The target was an archaeal polymerase nucleotidyl transferase domain-containing protein.

Target sequence: MKPAKTLYPNQEEIHKRILSFIETQLVPEVSEAYLTGSVVRREFGRYVEEYHGHNGSDIDLVVMINKEYIPKAWKNLNTEKTWFDLYSGGKIEIEGIYHQLDLLVVKEGMESFAVQRMNDLGWIVEKVR

Starting minibinder sequence: QSIDVDALSDDEVDRLGREVLDREHEAMLRALRAKGASKAELQKLQQEHQQQQQERASLSSEEKRERLYRVSKPLRGFLQ

Modelled complex:
Amino acid sequence: MKPAKTLYPNQEEIHKRILSFIETQLVPEVSEAYLTGSVVRREFGRYVEEYHGHNGSDIDLVVMINKEYIPKAWKNLNTEKTWFDLYSGGKIEIEGIYHQLDLLVVKEGMESFAVQRMNDLGWIVEKVR
Amino acid sequence: QSIDVDALSDDEVDRLGREVLDREHEAMLRALRAKGASKAELQKLQQEHQQQQQERASLSSEEKRERLYRVSKPLRGFLQ
């Protein structure tokens, strides 16, 4: 059962900190990046108890980068394979809780499809690169 | 409307995982056809989809649930 999540009270401050963190995580070879998920929905927070190894919201970022430039530090999560591969990046500490960066690395040749698909799926996205 | 994957039965996890792959495959196929992709390109996508479904079918229910959990987090709209 998914635990309850307590939202951080200052979502705008959290958002700014997350944008700064993202800049430390992106390599120059990332040509486009789109922030989505609970950060952009203003639902970023911490779980009352650990859930699937996570203590709170993840940072969800869709990135366009050629396969050869994917940083070694990004770990492939071996999930269901669609128009992207899911990786985990670094973590940011907010209020004593570590929050993981999840990277949706768009498969080469699917870049225009991915942008259209995010829109068709009704995702709220913020282009950050 | 987040779905709690832990609350789903094993049969529901199996079905939703298959449906996610099918739905995204159909969307990719439509987009490639609209761009005039060759028959070879379309066949390659189809073969990859079949291989993904075969690989998924060999997973335990626990493995299927963990994969669905990972997909459901970034893909909120996938799971209806």

All structures and effects on binding were computed, not measured, and reflect how a structure prediction model judged the interface.

The first step introduced R56N/Y69H/K73R/L75M into the starting binder and was predicted to weaken binding greatly. In the template, helix 2 residue R56 formed a salt bridge with target E80, while helix 3 residues Y69 and K73 engaged target Y51/H52 and H54/D58, respectively. Binder loop residue L75 lay against target F84 and W123. The variant could not be placed reliably, so the responsible substitution remained unknown.

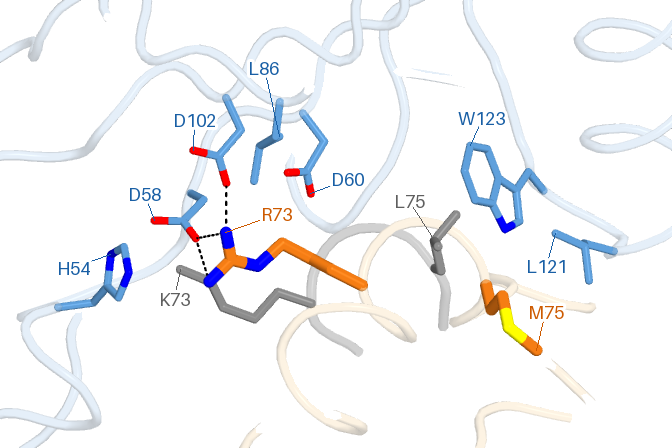
Binder substitutions K73R/L75M, with old side chains in gray, new ones in orange, and target residues including H54, D58 and W123 in blue. Dashes in these pictures mark polar contacts in a single prediction; some don't hold up in repeat predictions, and the text doesn't count them.

A27V/R67E was computed to be highly unfavorable. Binder A27 in helix 1 had touched target F113 and R117, and R67 in helix 3 had hydrogen-bonded to target N78 and T79. No dependable pose emerged, but placing a carboxylate beside target E80 may have caused repulsion.

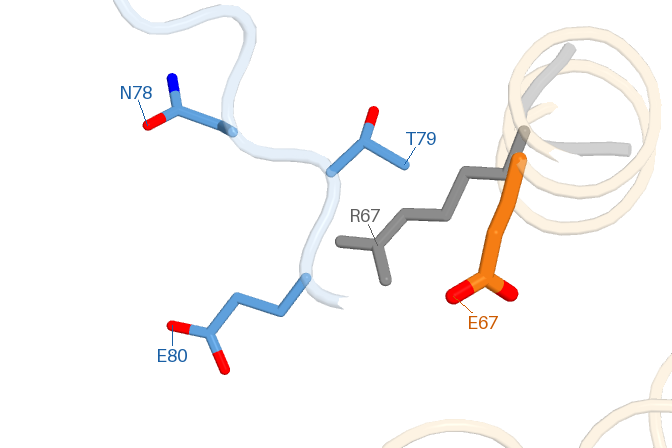
Binder substitution R67E beside target N78, T79 and E80.

A27L/R70L was predicted to stabilize the complex and became the template. Binder L27 kept the contacts with target F113 and R117 using a larger nonpolar side chain. In helix 3, L70 still rested on target T79 but gave up the arginine's hydrogen bond to the target L77 backbone. Extra hydrophobic burial may have outweighed that loss, although neither substitution was tested alone.

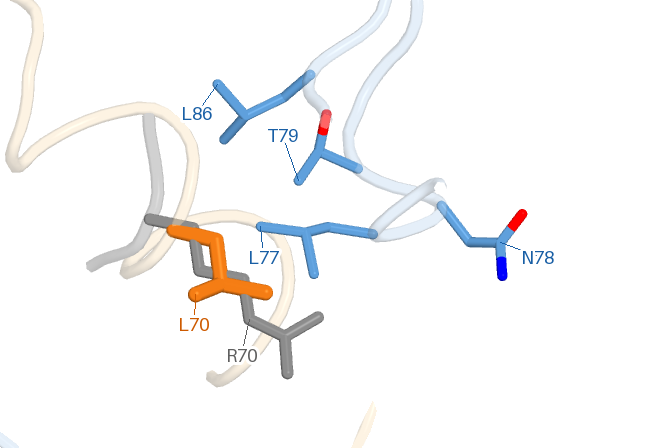
Binder substitution R70L near target L77, N78, T79 and L86.

The next step, P74Y/R76P, was predicted to strengthen binding greatly and was carried forward. At the end of binder helix 3, P74 had contacted target D60 and L104. Tyrosine added packing against target F84, L86 and W123 and a hydrogen bond to D60, apparently suiting a hydrophobic pocket with an acidic edge. In the adjoining binder loop, P76 met target L121 and removed a positive charge near target K2 and R41, which may also have helped.

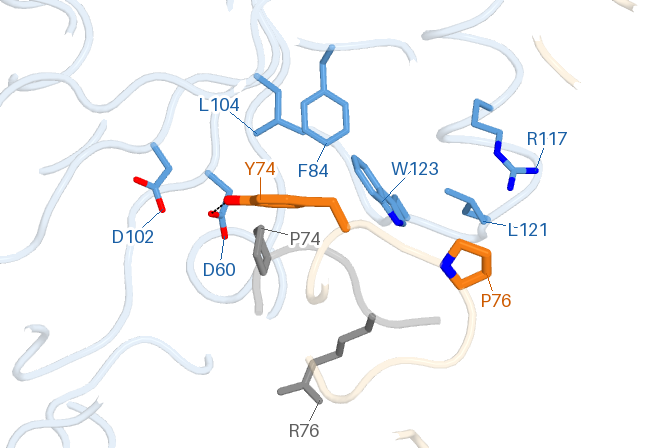
P74Y/R76P, with the old binder overlaid on the new pose, among target residues including D60, F84, L104 and L121.

L42I/Q52D/Y69W/F78Y was computed to be favorable and gave the next template. Binder W69 preserved the packing against target Y51 and H52 and added a hydrogen bond to Y51, a plausible source of the gain. In helix 2, D52 stayed against target K81 without the former backbone hydrogen bond, and position 42 still made no lasting contact. Binder loop residue Y78 only grazed target R117. Their contributions could not be separated.

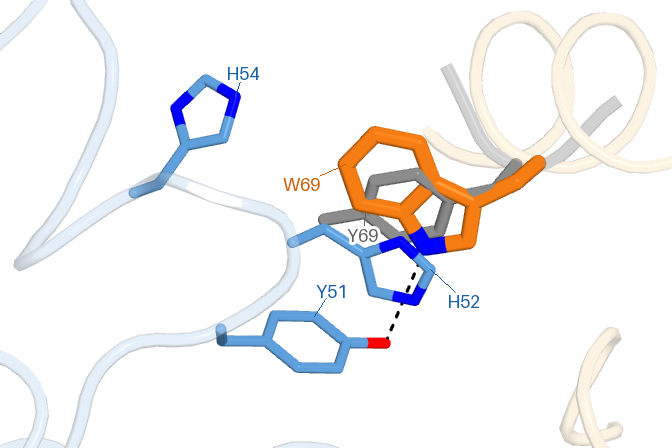
Binder substitution Y69W with target Y51, H52 and H54.

For D6N/E24V/L70F/L75R, the prediction was a severely destabilized complex. Valine removed the helix 1 carboxylate that had bonded to target T82, W83 and R117, and arginine put a charge where binder L75 had met target T82 and L121. Binder loop residue D6 had hydrogen-bonded to target H52, and L70 had fitted against target L77, T79 and L86. Without a reliable pose, the cause stayed uncertain.

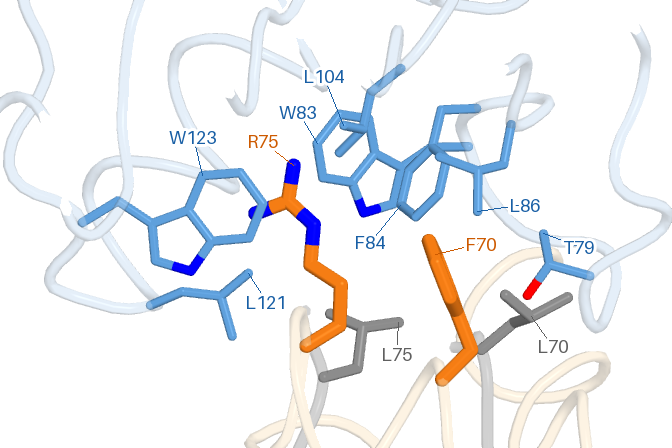
L70F/L75R, with the variant overlaid on the template's pose, near target residues including T79, F84, L86 and L121.

D4K/L32F/W69H/L70Q was predicted to weaken binding. Binder H69 kept target H52 but lost Y51, and Q70 kept target L86 but lost L77 and T79, suggesting poorer packing along helix 3. In the binder's N-terminal loop, K4 touched target M1 without the earlier hydrogen bond, while F32 in helix 1 maintained contact with target M110.

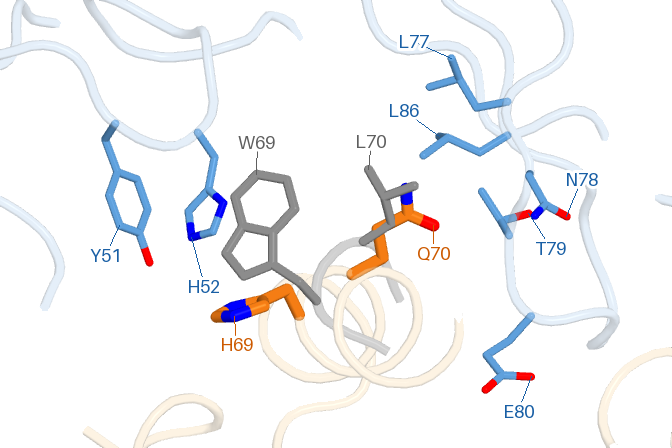
Binder substitutions W69H/L70Q with target residues including Y51, H52, L77, T79 and L86.

The pair D52Q/Y74I was computed to be unfavorable. Binder Q52 recovered its hydrogen bond to the target K81 backbone. I74, however, reached only target L86 and L104, losing F84, W123 and the hydrogen bonds that the template's tyrosine made to D60 and D102. The smaller side chain probably left the pocket underfilled.

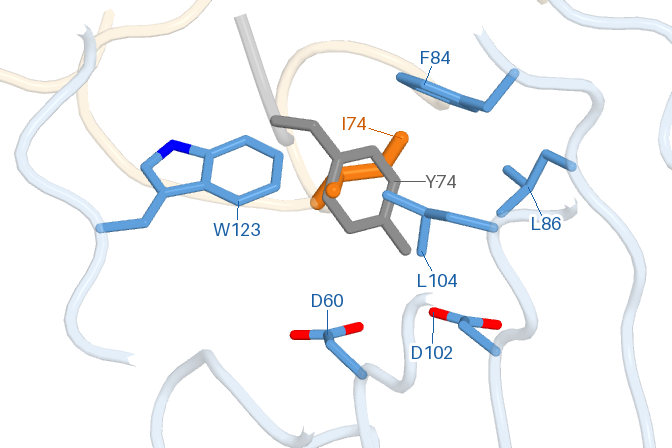
Binder substitution Y74I among target D60, F84, L86, D102, L104 and W123.

L32A/L75A was predicted to destabilize the complex substantially. Binder L32 had covered target M110, and L75 had rested against target T82 and L121. Shortening both leucines presumably removed useful nonpolar surface, though the variant's placement was too uncertain to confirm this.

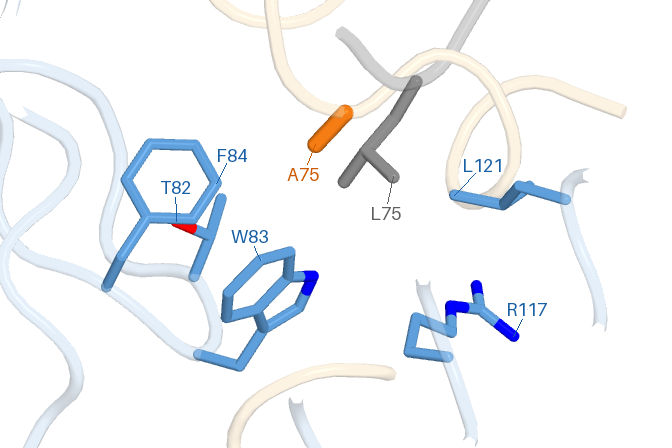
Binder substitution L75A near target residues including T82, F84 and L121.

With D4L/K35E/Y74F/L75F, binding was predicted to weaken. Binder F74 retained the ring's packing but lacked the hydroxyl that had bonded to target D60 and D102, and L4 lost the hydrogen bond to target M1. These polar losses may have outweighed a new hydrogen bond from helix 1 residue E35 to target S112 and the added contact of binder F75 with target F84.

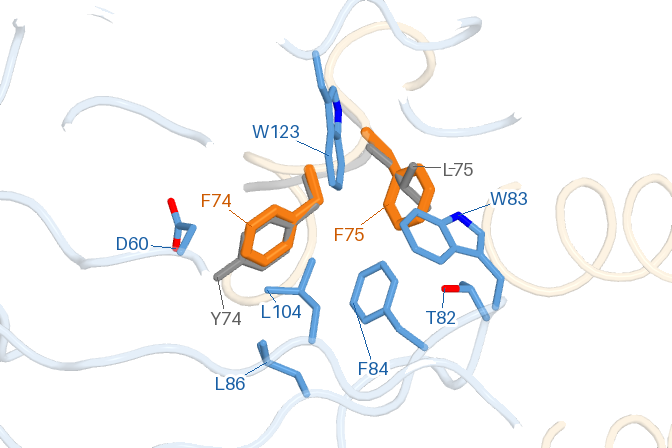
Binder substitutions Y74F/L75F with target residues including D60, T82, F84 and W123.

E24R/Y74E was computed to be strongly unfavorable. The first substitution reversed the binder charge that had paired with target R117, and the second replaced an aromatic ring with a carboxylate near target D60 and D102. Repulsion was plausible at either site, but no trustworthy pose was obtained.

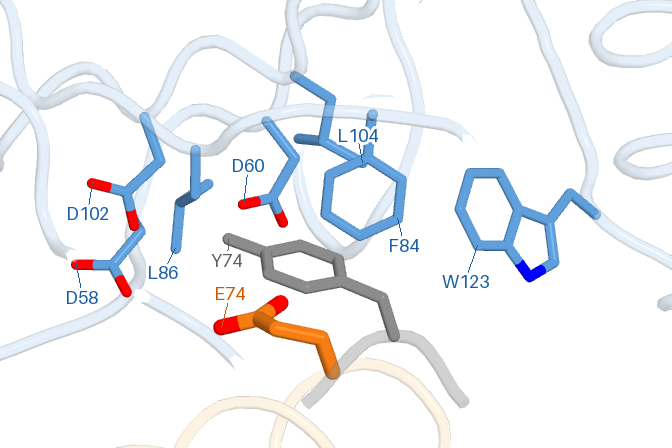
Y74E, with the variant overlaid on the template's pose, near target residues including D58, D60, F84 and D102.

A large weakening of binding was predicted for E24L/K35Q/L70I/K73S. Binder L24 still touched target T82 but lost the hydrogen bonds to T82 and W83 and the salt bridge to R117. S73 likewise lost the lysine's salt bridges to target D58 and D102. Binder I70 retained only target T79, and Q35 remained peripheral. The loss of complementary charges was a likely explanation.

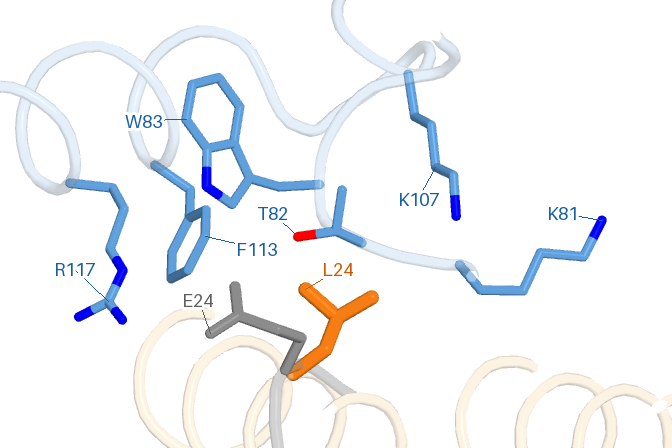
Binder substitution E24L with target residues including T82, W83 and R117.

A31S/Y74Q was predicted to destabilize the complex markedly. In helix 1, S31 kept the alanine's contact with target F113. Binder Q74 hydrogen-bonded to target D58 and D102 but no longer met F84, L86, L104 or W123, suggesting that polar bonds alone could not replace the ring's packing.

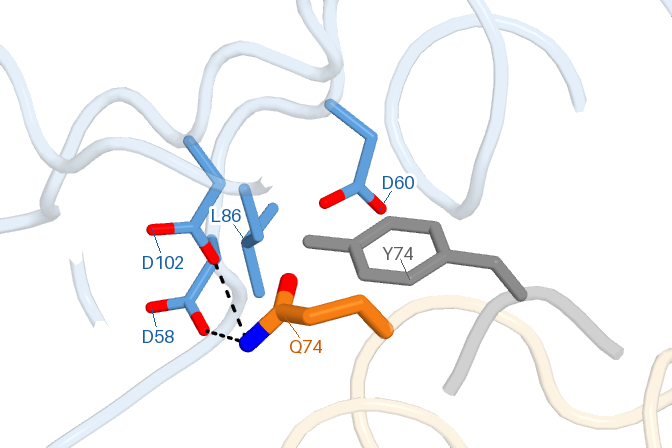
Y74Q, with the old binder overlaid on the new pose, beside target D58, D60, L86 and D102.

The step to R56Q/E66N was computed to be very unfavorable. Neither new binder residue held a steady contact. E66 in helix 3 had only brushed target H52, whereas R56 had packed and paired with target E80, making that loss the likelier cause. The main-chain hydrogen bond between binder R67 and target E80 also disappeared.

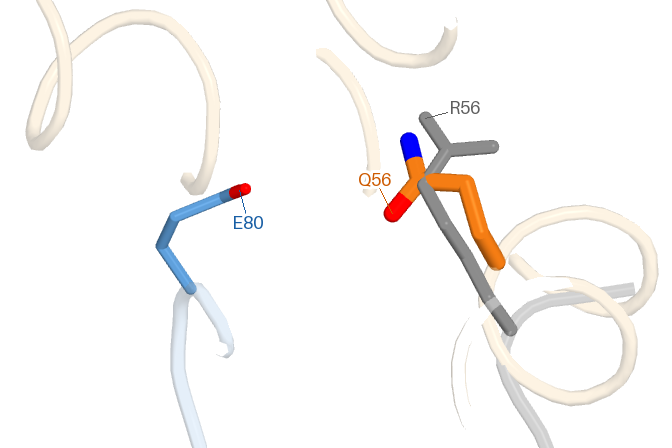
Binder substitution R56Q opposite target E80.

S61A/L70R was predicted to leave binding essentially unchanged, and the template was retained. Position 61 in binder helix 3 had no persistent target contact in either form. R70 kept target L77 and exchanged packing against T79 and L86 for a hydrogen bond to the N78 backbone, apparently an even trade.

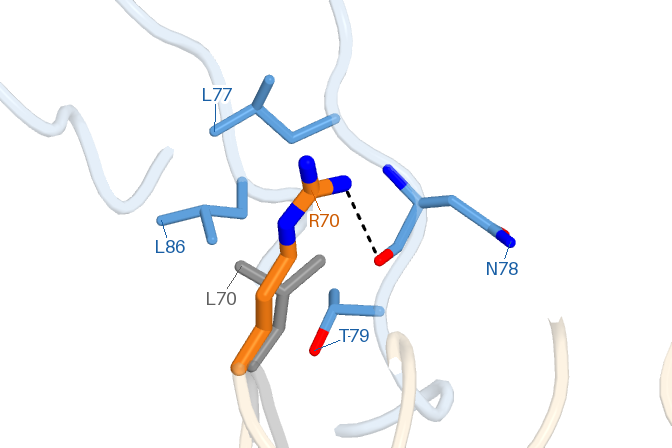
Binder substitution L70R near target L77, N78, T79 and L86.

V71N/Y74L was predicted to weaken binding sharply. In helix 3, N71 stayed against target E80 but lost the backbone hydrogen bond to T79. Binder L74 contacted target F84, L86 and L104 but not W123, D60 or D102. As with isoleucine, an aliphatic side chain seemed to satisfy only part of this pocket.

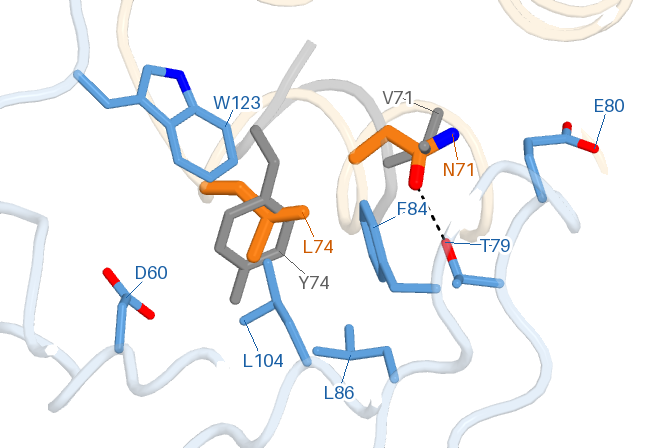
Binder substitutions V71N/Y74L with target residues including D60, T79, E80, F84 and L104.

The combination D6L/L32A/K35M/E66Y was computed to be highly unfavorable. Binder L6 touched target H52 without the aspartate's hydrogen bond, and A32 no longer reached target M110. M35 lost marginal contacts with target G109 and S112, while Y66 only skimmed target L77. Several losses probably added up, including that of the main-chain bond between binder R67 and target E80.

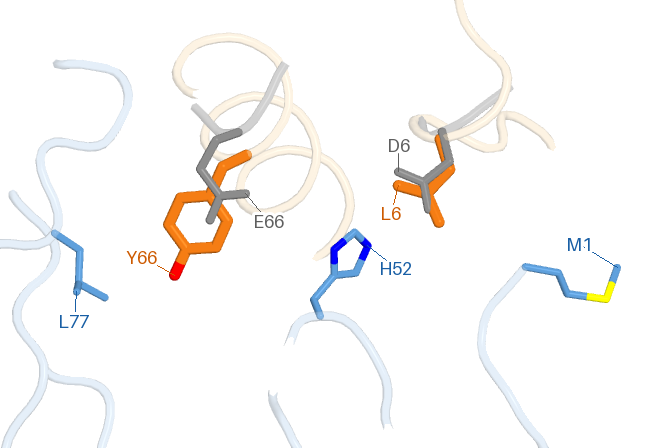
Binder substitutions D6L/E66Y with target M1, H52 and L77.

G17D/A31G/R56Y/L75S was predicted to destabilize the complex greatly. It removed the binder's salt bridge to target E80 and introduced an acid nearby, at helix 1 position 17. Glycine trimmed the side chain facing target F113 and could have loosened that helix, while serine replaced the leucine against target T82 and L121. These explanations remained tentative because no reliable pose was found.

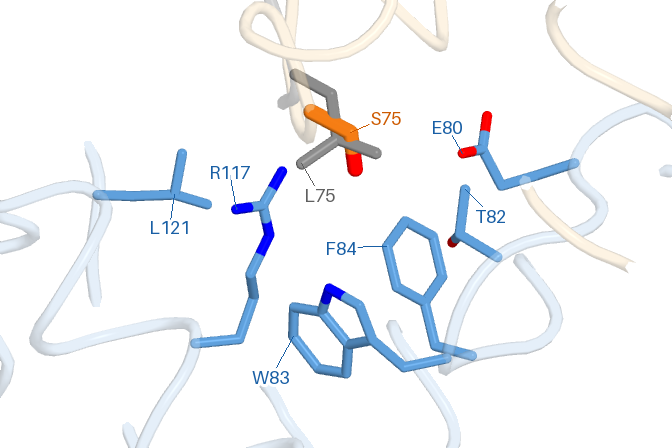
Binder substitution L75S near target residues including T82, F84 and L121.

The best design overall carried A27L/L42I/Q52D/Y69W/R70L/P74Y/R76P/F78Y. It had a confidently modelled interface and was predicted to bind much more strongly than the starting binder.

Final sequence: QSIDVDALSDDEVDRLGREVLDREHELMLRALRAKGASKAEIQKLQQEHQQDQQERASLSSEEKRERLWLVSKYLPGYLQ

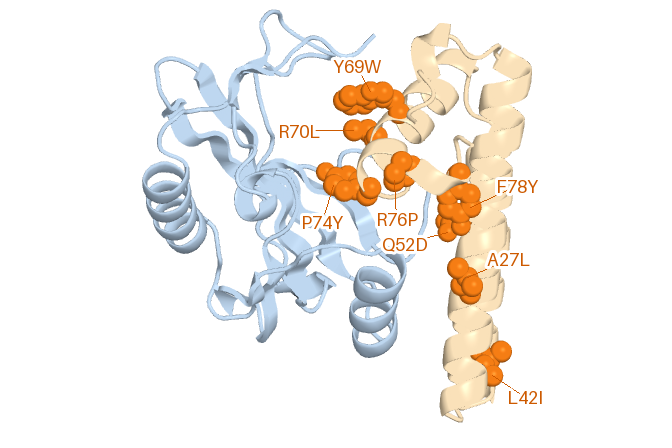
The whole final complex, with the target in pale blue, the binder in pale orange and side chains that differ from the start as orange spheres.

Overall, the predictions favored a tyrosine at binder position 74, with its ring against target F84, L86, L104 and W123 and its hydroxyl bonded to D60 and D102. They also favored complementary charges: binder E24 at target R117, R56 at target E80, and K73 at target D58 and D102. Along helix 3, binder R67 and V71 held the target's N78–E80 loop, and a large aromatic residue, W69, covered target Y51 and H52. Position 70 accommodated either leucine or arginine. Nonpolar binder residues L27, M28, A31 and L32 suited the target surface around M110 and F113, as did binder L75 beside target L121.

The predictions argued against reversing or neutralizing the paired charges, replacing binder Y74 with a side chain lacking its ring or hydroxyl, shortening binder L32 or L75, and adding acids at binder positions 17 or 67 near target E80. Because every step combined substitutions, these preferences for individual positions remained inferences.